The surface this nanobody covers is mostly helical, mixing charged side chains with hydrophobic patches beside a short loop. It belongs to a MazG nucleotide pyrophosphohydrolase domain-containing protein from Clostridiaceae. All structures and outcomes here are model predictions, not experimental results.

Target sequence: MGIKDLVKDAHNNAKNHGFWEDWERIEQLENMAINISKDGEKQVKIDKCNAIATRLMLIVSEVSEALEGIRKDNIDNFKEELADIVIRVADLAGGLDINLEKQIKNKMDKNKYRPYKHGKTF

Starting nanobody: DVQLVESGGGLVQPGGSLRLSCAASGRTSSIYKMGWFRQAPGKEREFIGAIKWRSGYTYYALSEKGRFTISRDNSKNTLYLQMNSLRPEDTAVYYCAAAVNILKTGRFWQYWGQGTLVTVSS

Modelled complex:
């Protein structure tokens, strides 16, 4: 499975199960707005930022579950939680219409020339 | 910057069909969604529908009752509006619009075409 397919499949699944209804409501209001006050603009941006922040925190929750898998010596659960982390990142990229594959390739190319240990102790 | 050029407008009889095109050029990789609007004489510009550029997901104004279909061809960077069962009330200037910044303040639709006239009359 390539990164493009992962992003498409993860987001379609989340969307089909209603996990993007908050985002869709915001976009409907945005699509219809031709004349909008500066306060209305700010509110739409805040609502979008909050929707993104919520999904970021759900990714963090999967990271926490992966940590608990290691702490409890449950390697099968740890492996499953690594998959959940990746699926949630892919879903978020799909919902925001991000070309995640391109972003990863660009970043990996840049990382080839970074300093030893990122210029840090670790 | 993104440039948008509509085409396909003209005179059509009631009950007829027409397909409008909107060709996008310039920094098209930044396009997040595209949409169609129209403005009848003496009326405010109104939203018809939009499409998320990567996913192809479409949104339609509640007033649209299935006579209009939005599609896109990413390989040609072109947005389409298929209009069927046209009525004299559909007479308007039709505008294509693009959004490129999911979180940026300002107008939600940053780029607009010049419009194409559709006249529905006997």
């Amino acid at each position: 499975m390539g990164i493009k397919d992962l992003v498409k499949d993860a987001h379609n699944n989340a969307k089909n199960h209603g996990f993007w209804e908050d985002w869709e409501r915001i976009e409907q209001l945005e699509n219809m707005a031709i004349n909008i006050s500066k306060d209305g603009e700010k509110q739409v941006k805040i609502d979008k930022c909050n929707a993104i922040a919520t999904r970021l925190m759900l990714i963090v929750s999967e990271v926490s579950e992966a940590l608990e898998g290691i702490r409890k010596d449950n390697i099968d659960n740890f492996k499953e939680e690594l998959a959940d982390i990746v699926i949630r990142v892919a879903d978020l990229a799909g919902g925001l219409d991000i070309n995640l594959e391109k972003q990863i390739k660009n970043k990996m190319d840049k990382n080839k020339y970074r300093p030893y240990k990122h210029g840090k102790t670790f | 910057d993104v440039q948008l050029v509509e085409s396909g407008g003209g005179l059509v009889q009631p009950g007829g069909s027409l397909r409008l095109s909107c060709a996008a050029s310039g920094r098209t990789s930044s396009i997040y969604k595209m949409g169609w609007f129209r403005q009848a004489p003496g009326k405010e510009r109104e939203f018809i529908g939009a499409i998320k550029w990567r996913s192809g997901y479409t949104y339609y104004a509640l007033s649209e009752k299935g006579r209009f279909t939005i599609s896109r061809d990413n390989s040609k960077n072109t947005l389409y509006l298929q209009m069927n069962s046209l009525r004299p009330e559909d007479t308007a200037v039709y505008y294509c619009a693009a959004a490129v910044n999911i979180l940026k303040t300002g107008r939600f639709w940053q780029y607009w075409g010049q419009g194409t006239l559709v006249t529905v009359s006997s």

Numbering runs sequentially along each chain, not by an antibody scheme. Substitutions are always in the binder, and each mutant is built on the running best, initially the starting nanobody.

Problem: Good or bad for binding: K33T with F108I?

Solution: Very bad, by prediction. In CDR1, Lys33 forms a salt bridge with target Glu30, while Phe108 in CDR3 rests against target Glu30, Ala33, Ile36 and Val44. The mutant cannot be placed reliably; lost charge, lost aromatic surface or both may be responsible.

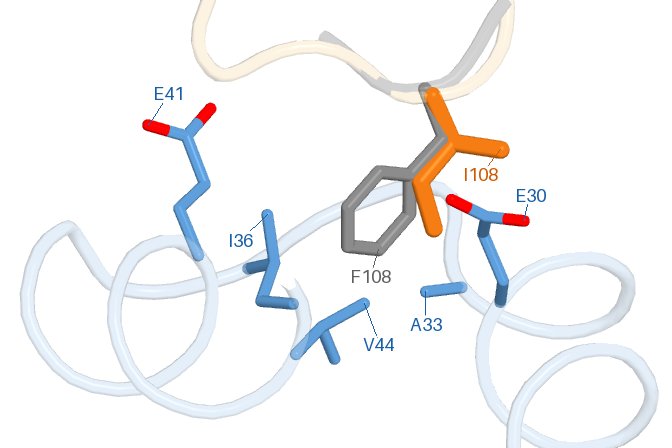
F108I overlaid on the earlier pose near target Glu30, Ala33 and Val44, with the old side chain gray, the new orange and target residues blue. Here and below, any dashes link polar atoms that lie close in one sampled model; the description keeps to bonds found in a majority of the models.

Problem: Does L103Y bind more tightly or more loosely than the running best?

Solution: More loosely, the model predicts. Leu103 in CDR3 lies against target Lys48, Cys49 and Ile52. Tyrosine may be too bulky there, though the mutant's placement is uncertain.

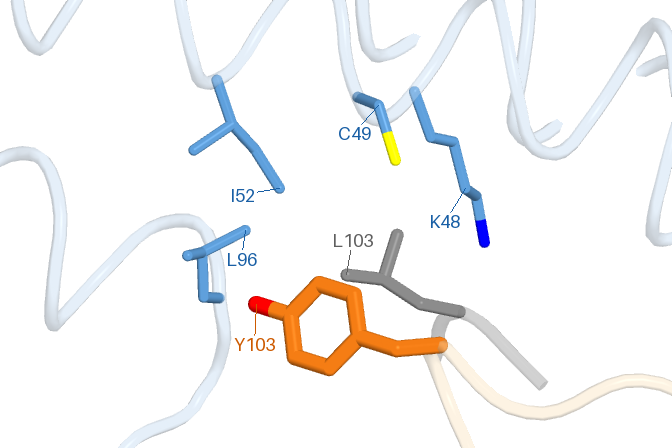
L103Y beside target Lys48, Cys49, Ile52 and Leu96.

Problem: Could W109I boost affinity for the target?

Solution: No, it is expected to reduce binding. Trp109 in CDR3 covers target Asn31, perhaps with a flat face that isoleucine cannot supply. No dependable pose emerges to confirm this.

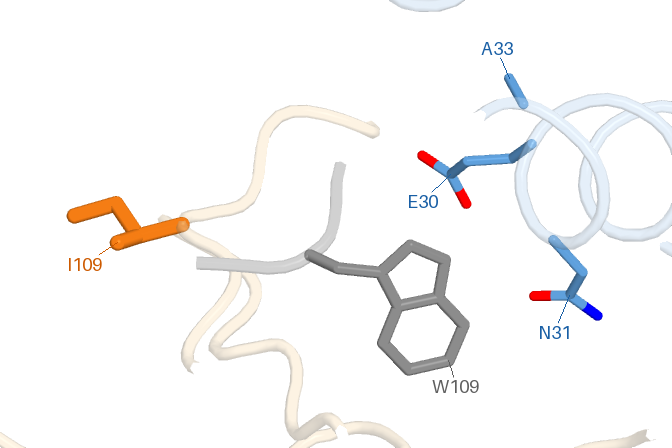
W109I overlaid on the earlier pose near target Glu30, Asn31 and Ala33.

Problem: Good or bad for binding: R54F with G106D?

Solution: Very good, by prediction, and this becomes the running best. In CDR2, Phe54 keeps arginine's backbone hydrogen bond to target Asp97 and its contact with Asn99, and also reaches target Ile98, a plausible partner for a hydrophobic ring. In CDR3, Asp106 only grazes target Glu41, losing glycine's backbone hydrogen bond. Neither substitution can take sole credit.

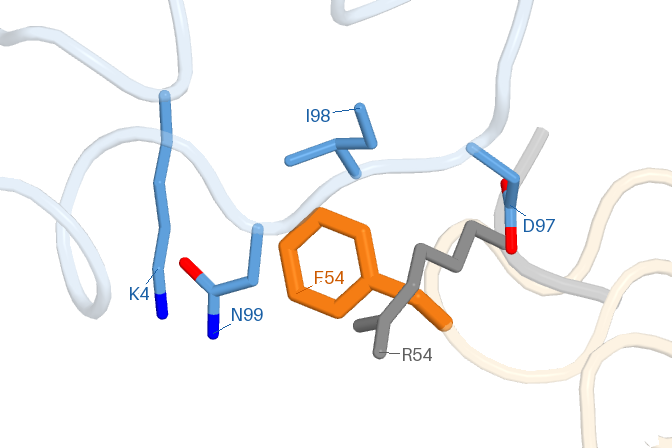
R54F beside target Lys4, Asp97, Ile98 and Asn99.

Problem: Does K104G tighten or loosen binding?

Solution: It tightens predicted binding and is carried forward. Lys104 in CDR3 has no stable target contact, and glycine only brushes target Lys45. Elsewhere, binder Lys33 gains a salt bridge to target Glu27. Glycine may let the loop settle more comfortably.

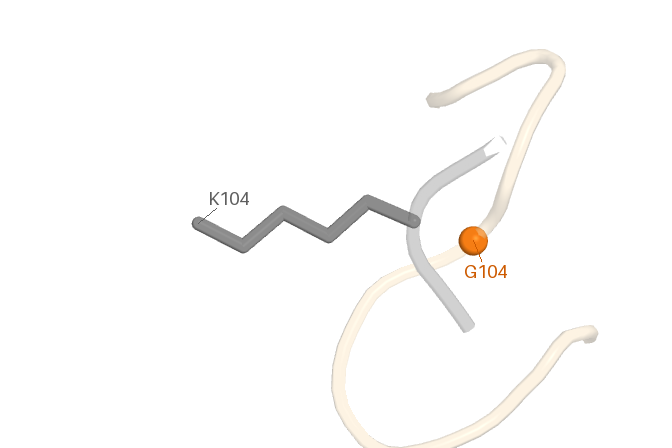
K104G, with no target residue near enough to draw.

Problem: Could L103V with F108M boost affinity?

Solution: Yes, modelled binding improves, and both join the running best. Val103 touches target Lys45, Lys48 and Cys49, as leucine does. Met108 retains target Glu30 and Val44, trades Ala33 for Lys45, and replaces packing against Glu41 with a backbone hydrogen bond. This pair alone cannot show which substitution matters.

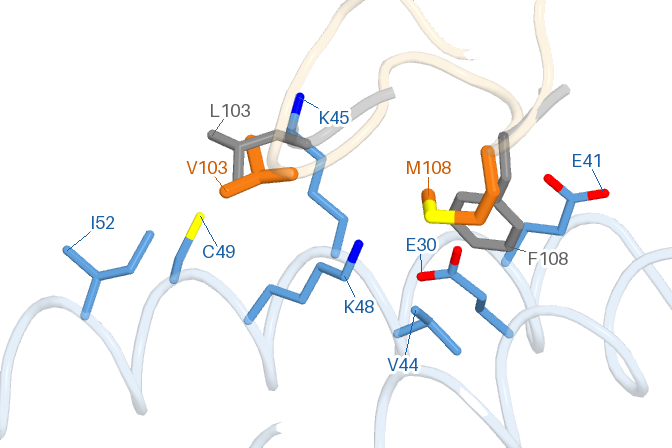
L103V and F108M among target Glu30, Glu41, Val44, Lys45, Lys48 and Cys49.

Problem: Good or bad for binding: V103L?

Solution: Very bad, the model says. Restoring leucine keeps target Lys45 and Cys49 but loses Lys48, and binder Met108 loses its backbone bond to target Glu41. This reversal isolates valine's value: its compact shape probably seats CDR3 better against the helix.

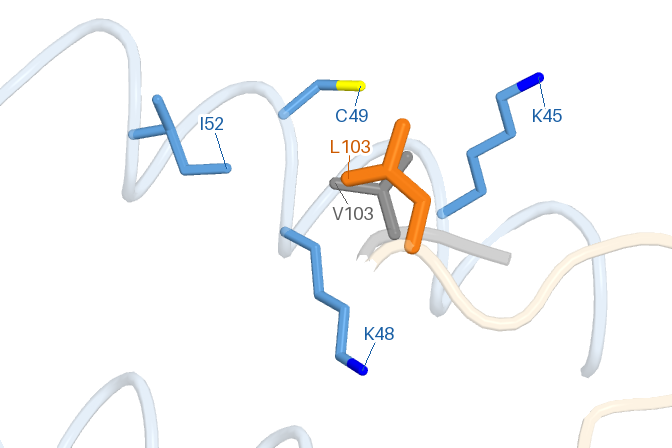
V103L beside target Lys45, Lys48, Cys49 and Ile52.

Problem: Does M108F bind more tightly or more loosely than the running best?

Solution: Neither; predicted binding is about level, and Met108 stays. Phenylalanine keeps target Glu30 and the backbone bond to Glu41 but leaves Val44 and Lys45. A new salt bridge from binder Arg107 to target Glu41 may compensate.

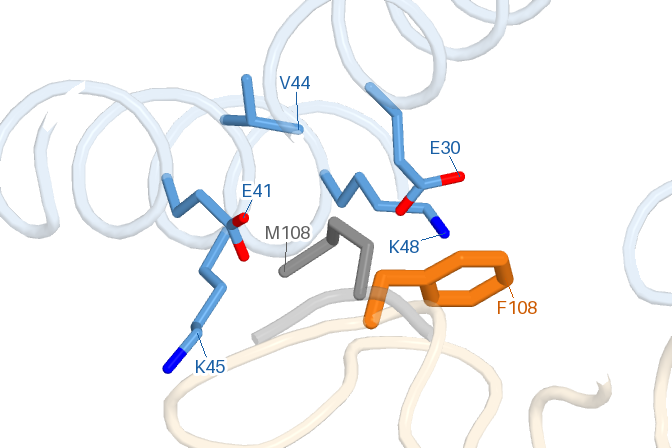
M108F beside target Glu30, Glu41, Val44 and Lys45.

Problem: Could I102L strengthen binding?

Solution: No, computed binding falls sharply. Ile102 in CDR3 fits a hydrophobic patch of target Trp23, Leu96 and Ile98. Leucine preserves the backbone hydrogen bond to target Lys48 but misses Ile98, suggesting that the position of the branch matters.

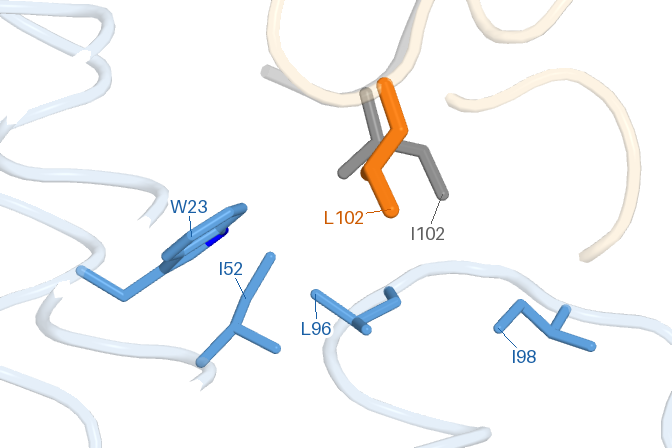
I102L beside target Trp23, Ile52, Leu96 and Ile98.

Problem: Good or bad for binding: G104D?

Solution: Very bad, as modelled. Like glycine, aspartate only skims target Lys45, forming no salt bridge. Binder Ile102 loses target Ile98, and binder Met108 loses target Lys45 and its bond to Glu41, so a side chain here may distort the loop.

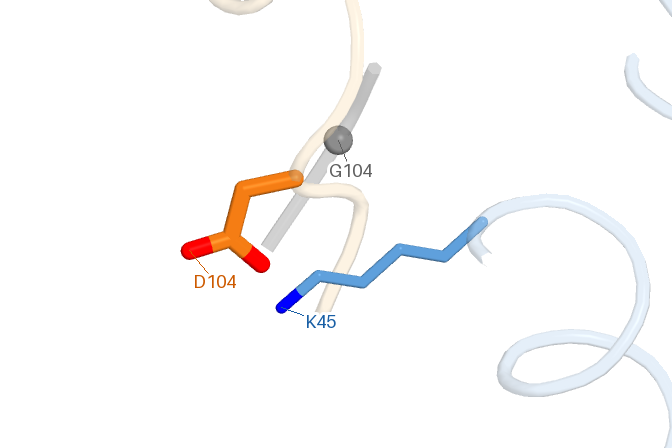
G104D beside target Lys45.

Problem: Does K52G with G104Y tighten or loosen binding?

Solution: It loosens predicted binding greatly. Tyr104 gains contact with target Val44 and a hydrogen bond to the backbone of target Glu41, but removing Lys52 from CDR2 erases a salt bridge with target Glu27. The missing charge, the bulk at 104 or both could be the cause.

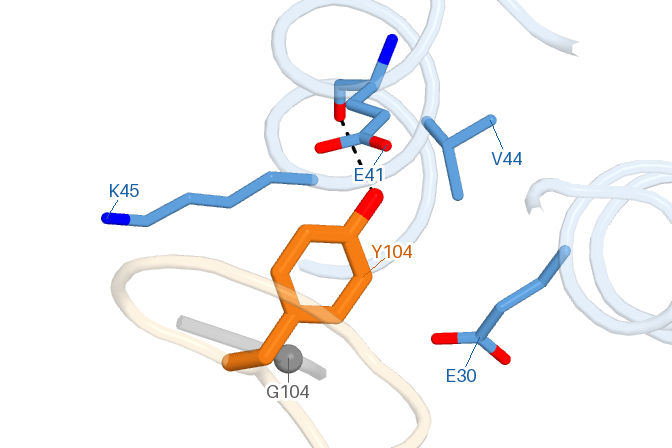
G104Y beside target Glu30, Glu41, Val44 and Lys45.

Problem: Could F54D with M108P boost affinity?

Solution: No, a large drop is predicted, with no trustworthy pose. Aspartate replaces the ring lying along target Asp97, Ile98 and Asn99, and may repel Asp97. Proline restricts the backbone and lacks an amide hydrogen, possibly breaking the bond to target Glu41. Their effects cannot be separated.

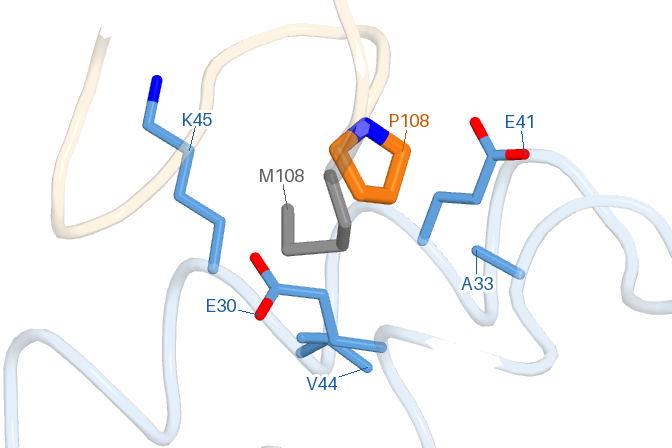
M108P near target Glu30, Glu41, Val44 and Lys45.

Problem: Good or bad for binding: F54N?

Solution: Bad, by prediction. Asparagine keeps the backbone bond to target Asp97 and still touches Asn99, but loses Ile98. A small polar side chain seems a poor substitute for the ring's nonpolar surface.

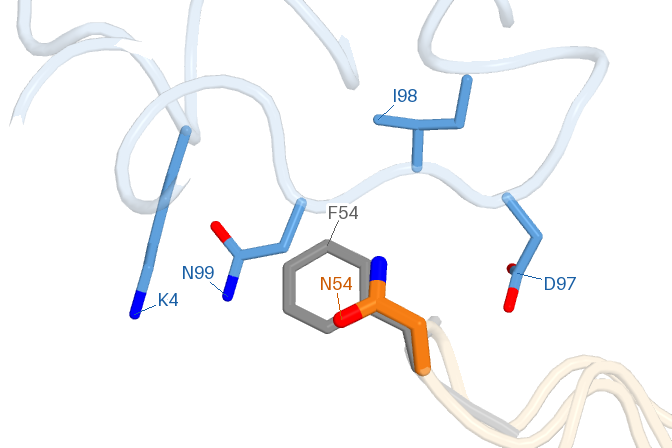
F54N beside target Lys4, Asp97, Ile98 and Asn99.

Problem: Does F54N with V103L bind more tightly or more loosely than the running best?

Solution: Far more loosely, the model predicts. Asn54 hydrogen-bonds to target Asp97 but gives up phenylalanine's packing along that loop, while Leu103 loses target Lys45. The result agrees with each substitution's cost alone.

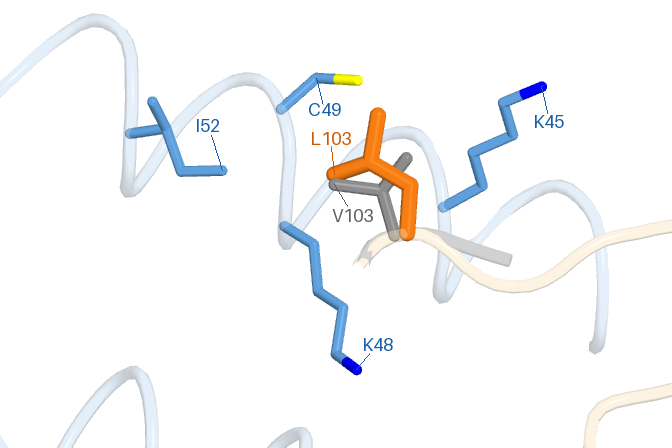
V103L near target Lys45, Lys48, Cys49 and Ile52.

Problem: Could Y32N with I102V strengthen binding?

Solution: No, binding is expected to weaken. In CDR1, Asn32 exchanges tyrosine's hydrogen bond to target Glu27 and contact with Asp97 for a bond to the backbone of target Leu96. Val102 falls short of target Ile98. Either shortened side chain may contribute.

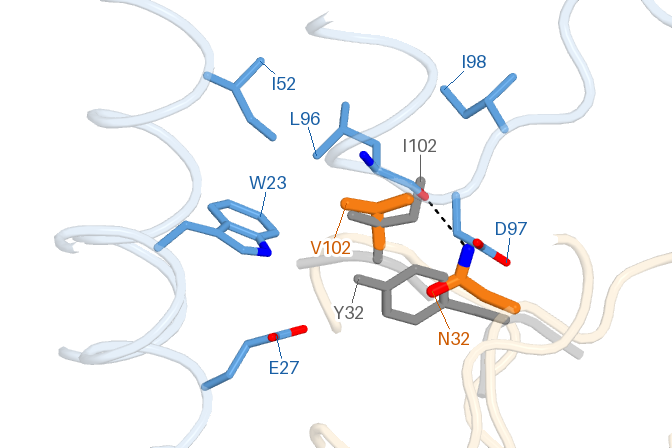
Y32N and I102V among target Trp23, Glu27, Leu96, Asp97 and Ile98.

Problem: Good or bad for binding: Y57Q?

Solution: Bad, as computed. Tyr57 in CDR2 leans on target Lys15, whereas glutamine hardly meets target Lys15 or Glu24. A ring probably makes a better platform for lysine's long aliphatic stem.

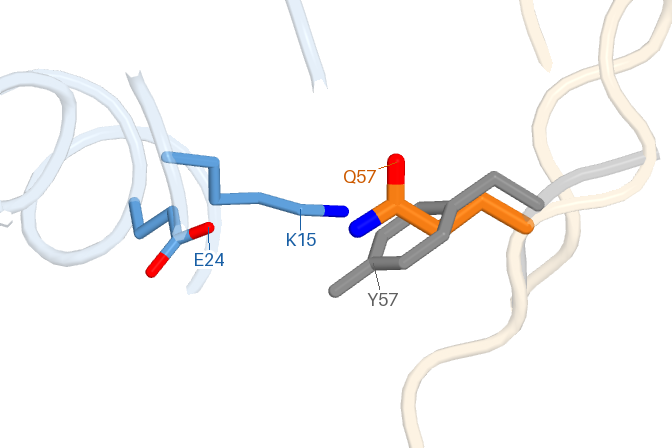
Y57Q beside target Lys15 and Glu24.

Problem: Does Y59H with I102L tighten or loosen binding?

Solution: It loosens predicted binding. In CDR2, His59, like tyrosine, has only glancing contact with target Gln28 and Asn31, while Leu102 again misses target Ile98. The contacts do not clearly explain why the penalty is milder than for I102L alone.

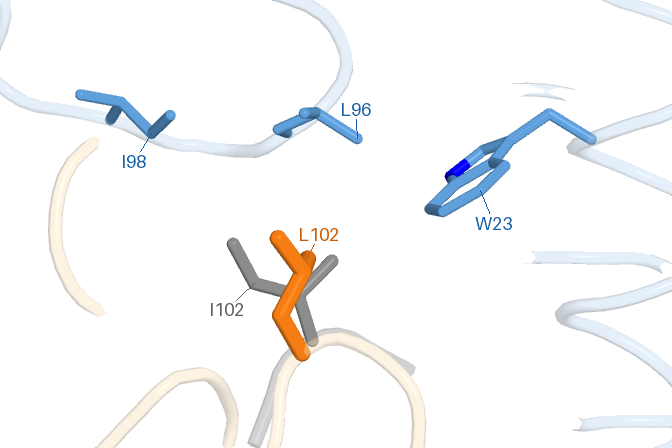
I102L beside target Trp23, Leu96 and Ile98.

Problem: Could V103Y boost affinity?

Solution: No, modelled binding declines. Tyrosine keeps target Lys48 and Cys49 but shifts from Lys45 to Ile52. Binder Met108 loses target Val44, Lys45 and the bond to Glu41, suggesting that the large ring displaces CDR3.

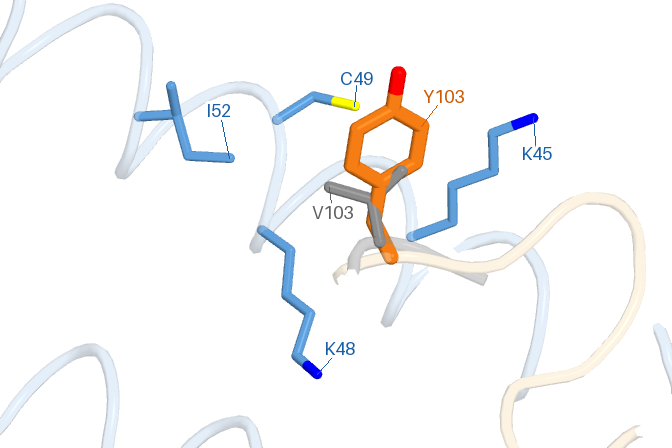
V103Y beside target Lys45, Lys48, Cys49 and Ile52.

The best design overall carries R54F, L103V, K104G, G106D and F108M. It is predicted to bind far better than the start, with a confidently modelled interface.

Final sequence: DVQLVESGGGLVQPGGSLRLSCAASGRTSSIYKMGWFRQAPGKEREFIGAIKWFSGYTYYALSEKGRFTISRDNSKNTLYLQMNSLRPEDTAVYYCAAAVNIVGTDRMWQYWGQGTLVTVSS

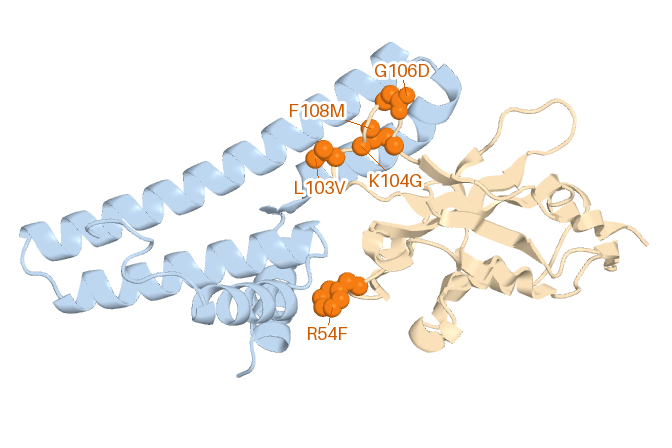
The final complex, with the target pale blue, the binder pale orange and side chains that differ from the start as orange spheres.

For this target, the predictions favor a closely fitted CDR3: isoleucine at 102 against target Trp23, Leu96 and Ile98, compact valine at 103 against target Lys45, Lys48 and Cys49, and glycine at 104. Position 108 accepts methionine or phenylalanine, and 109 prefers tryptophan to isoleucine. Binder Asp106 is never tested alone.

In CDR2, they favor aromatic rings at 54, along the target loop around Ile98, and at 57, against target Lys15. Binder Lys33 and Lys52 complement the acidic patch of target Glu27 and Glu30, with binder Tyr32 adding a hydrogen bond, although these three are changed only in paired substitutions.

The predictions argue against leucine at 102, leucine or tyrosine at 103, charged side chains at 104, and smaller polar replacements for the rings at 54 and 57.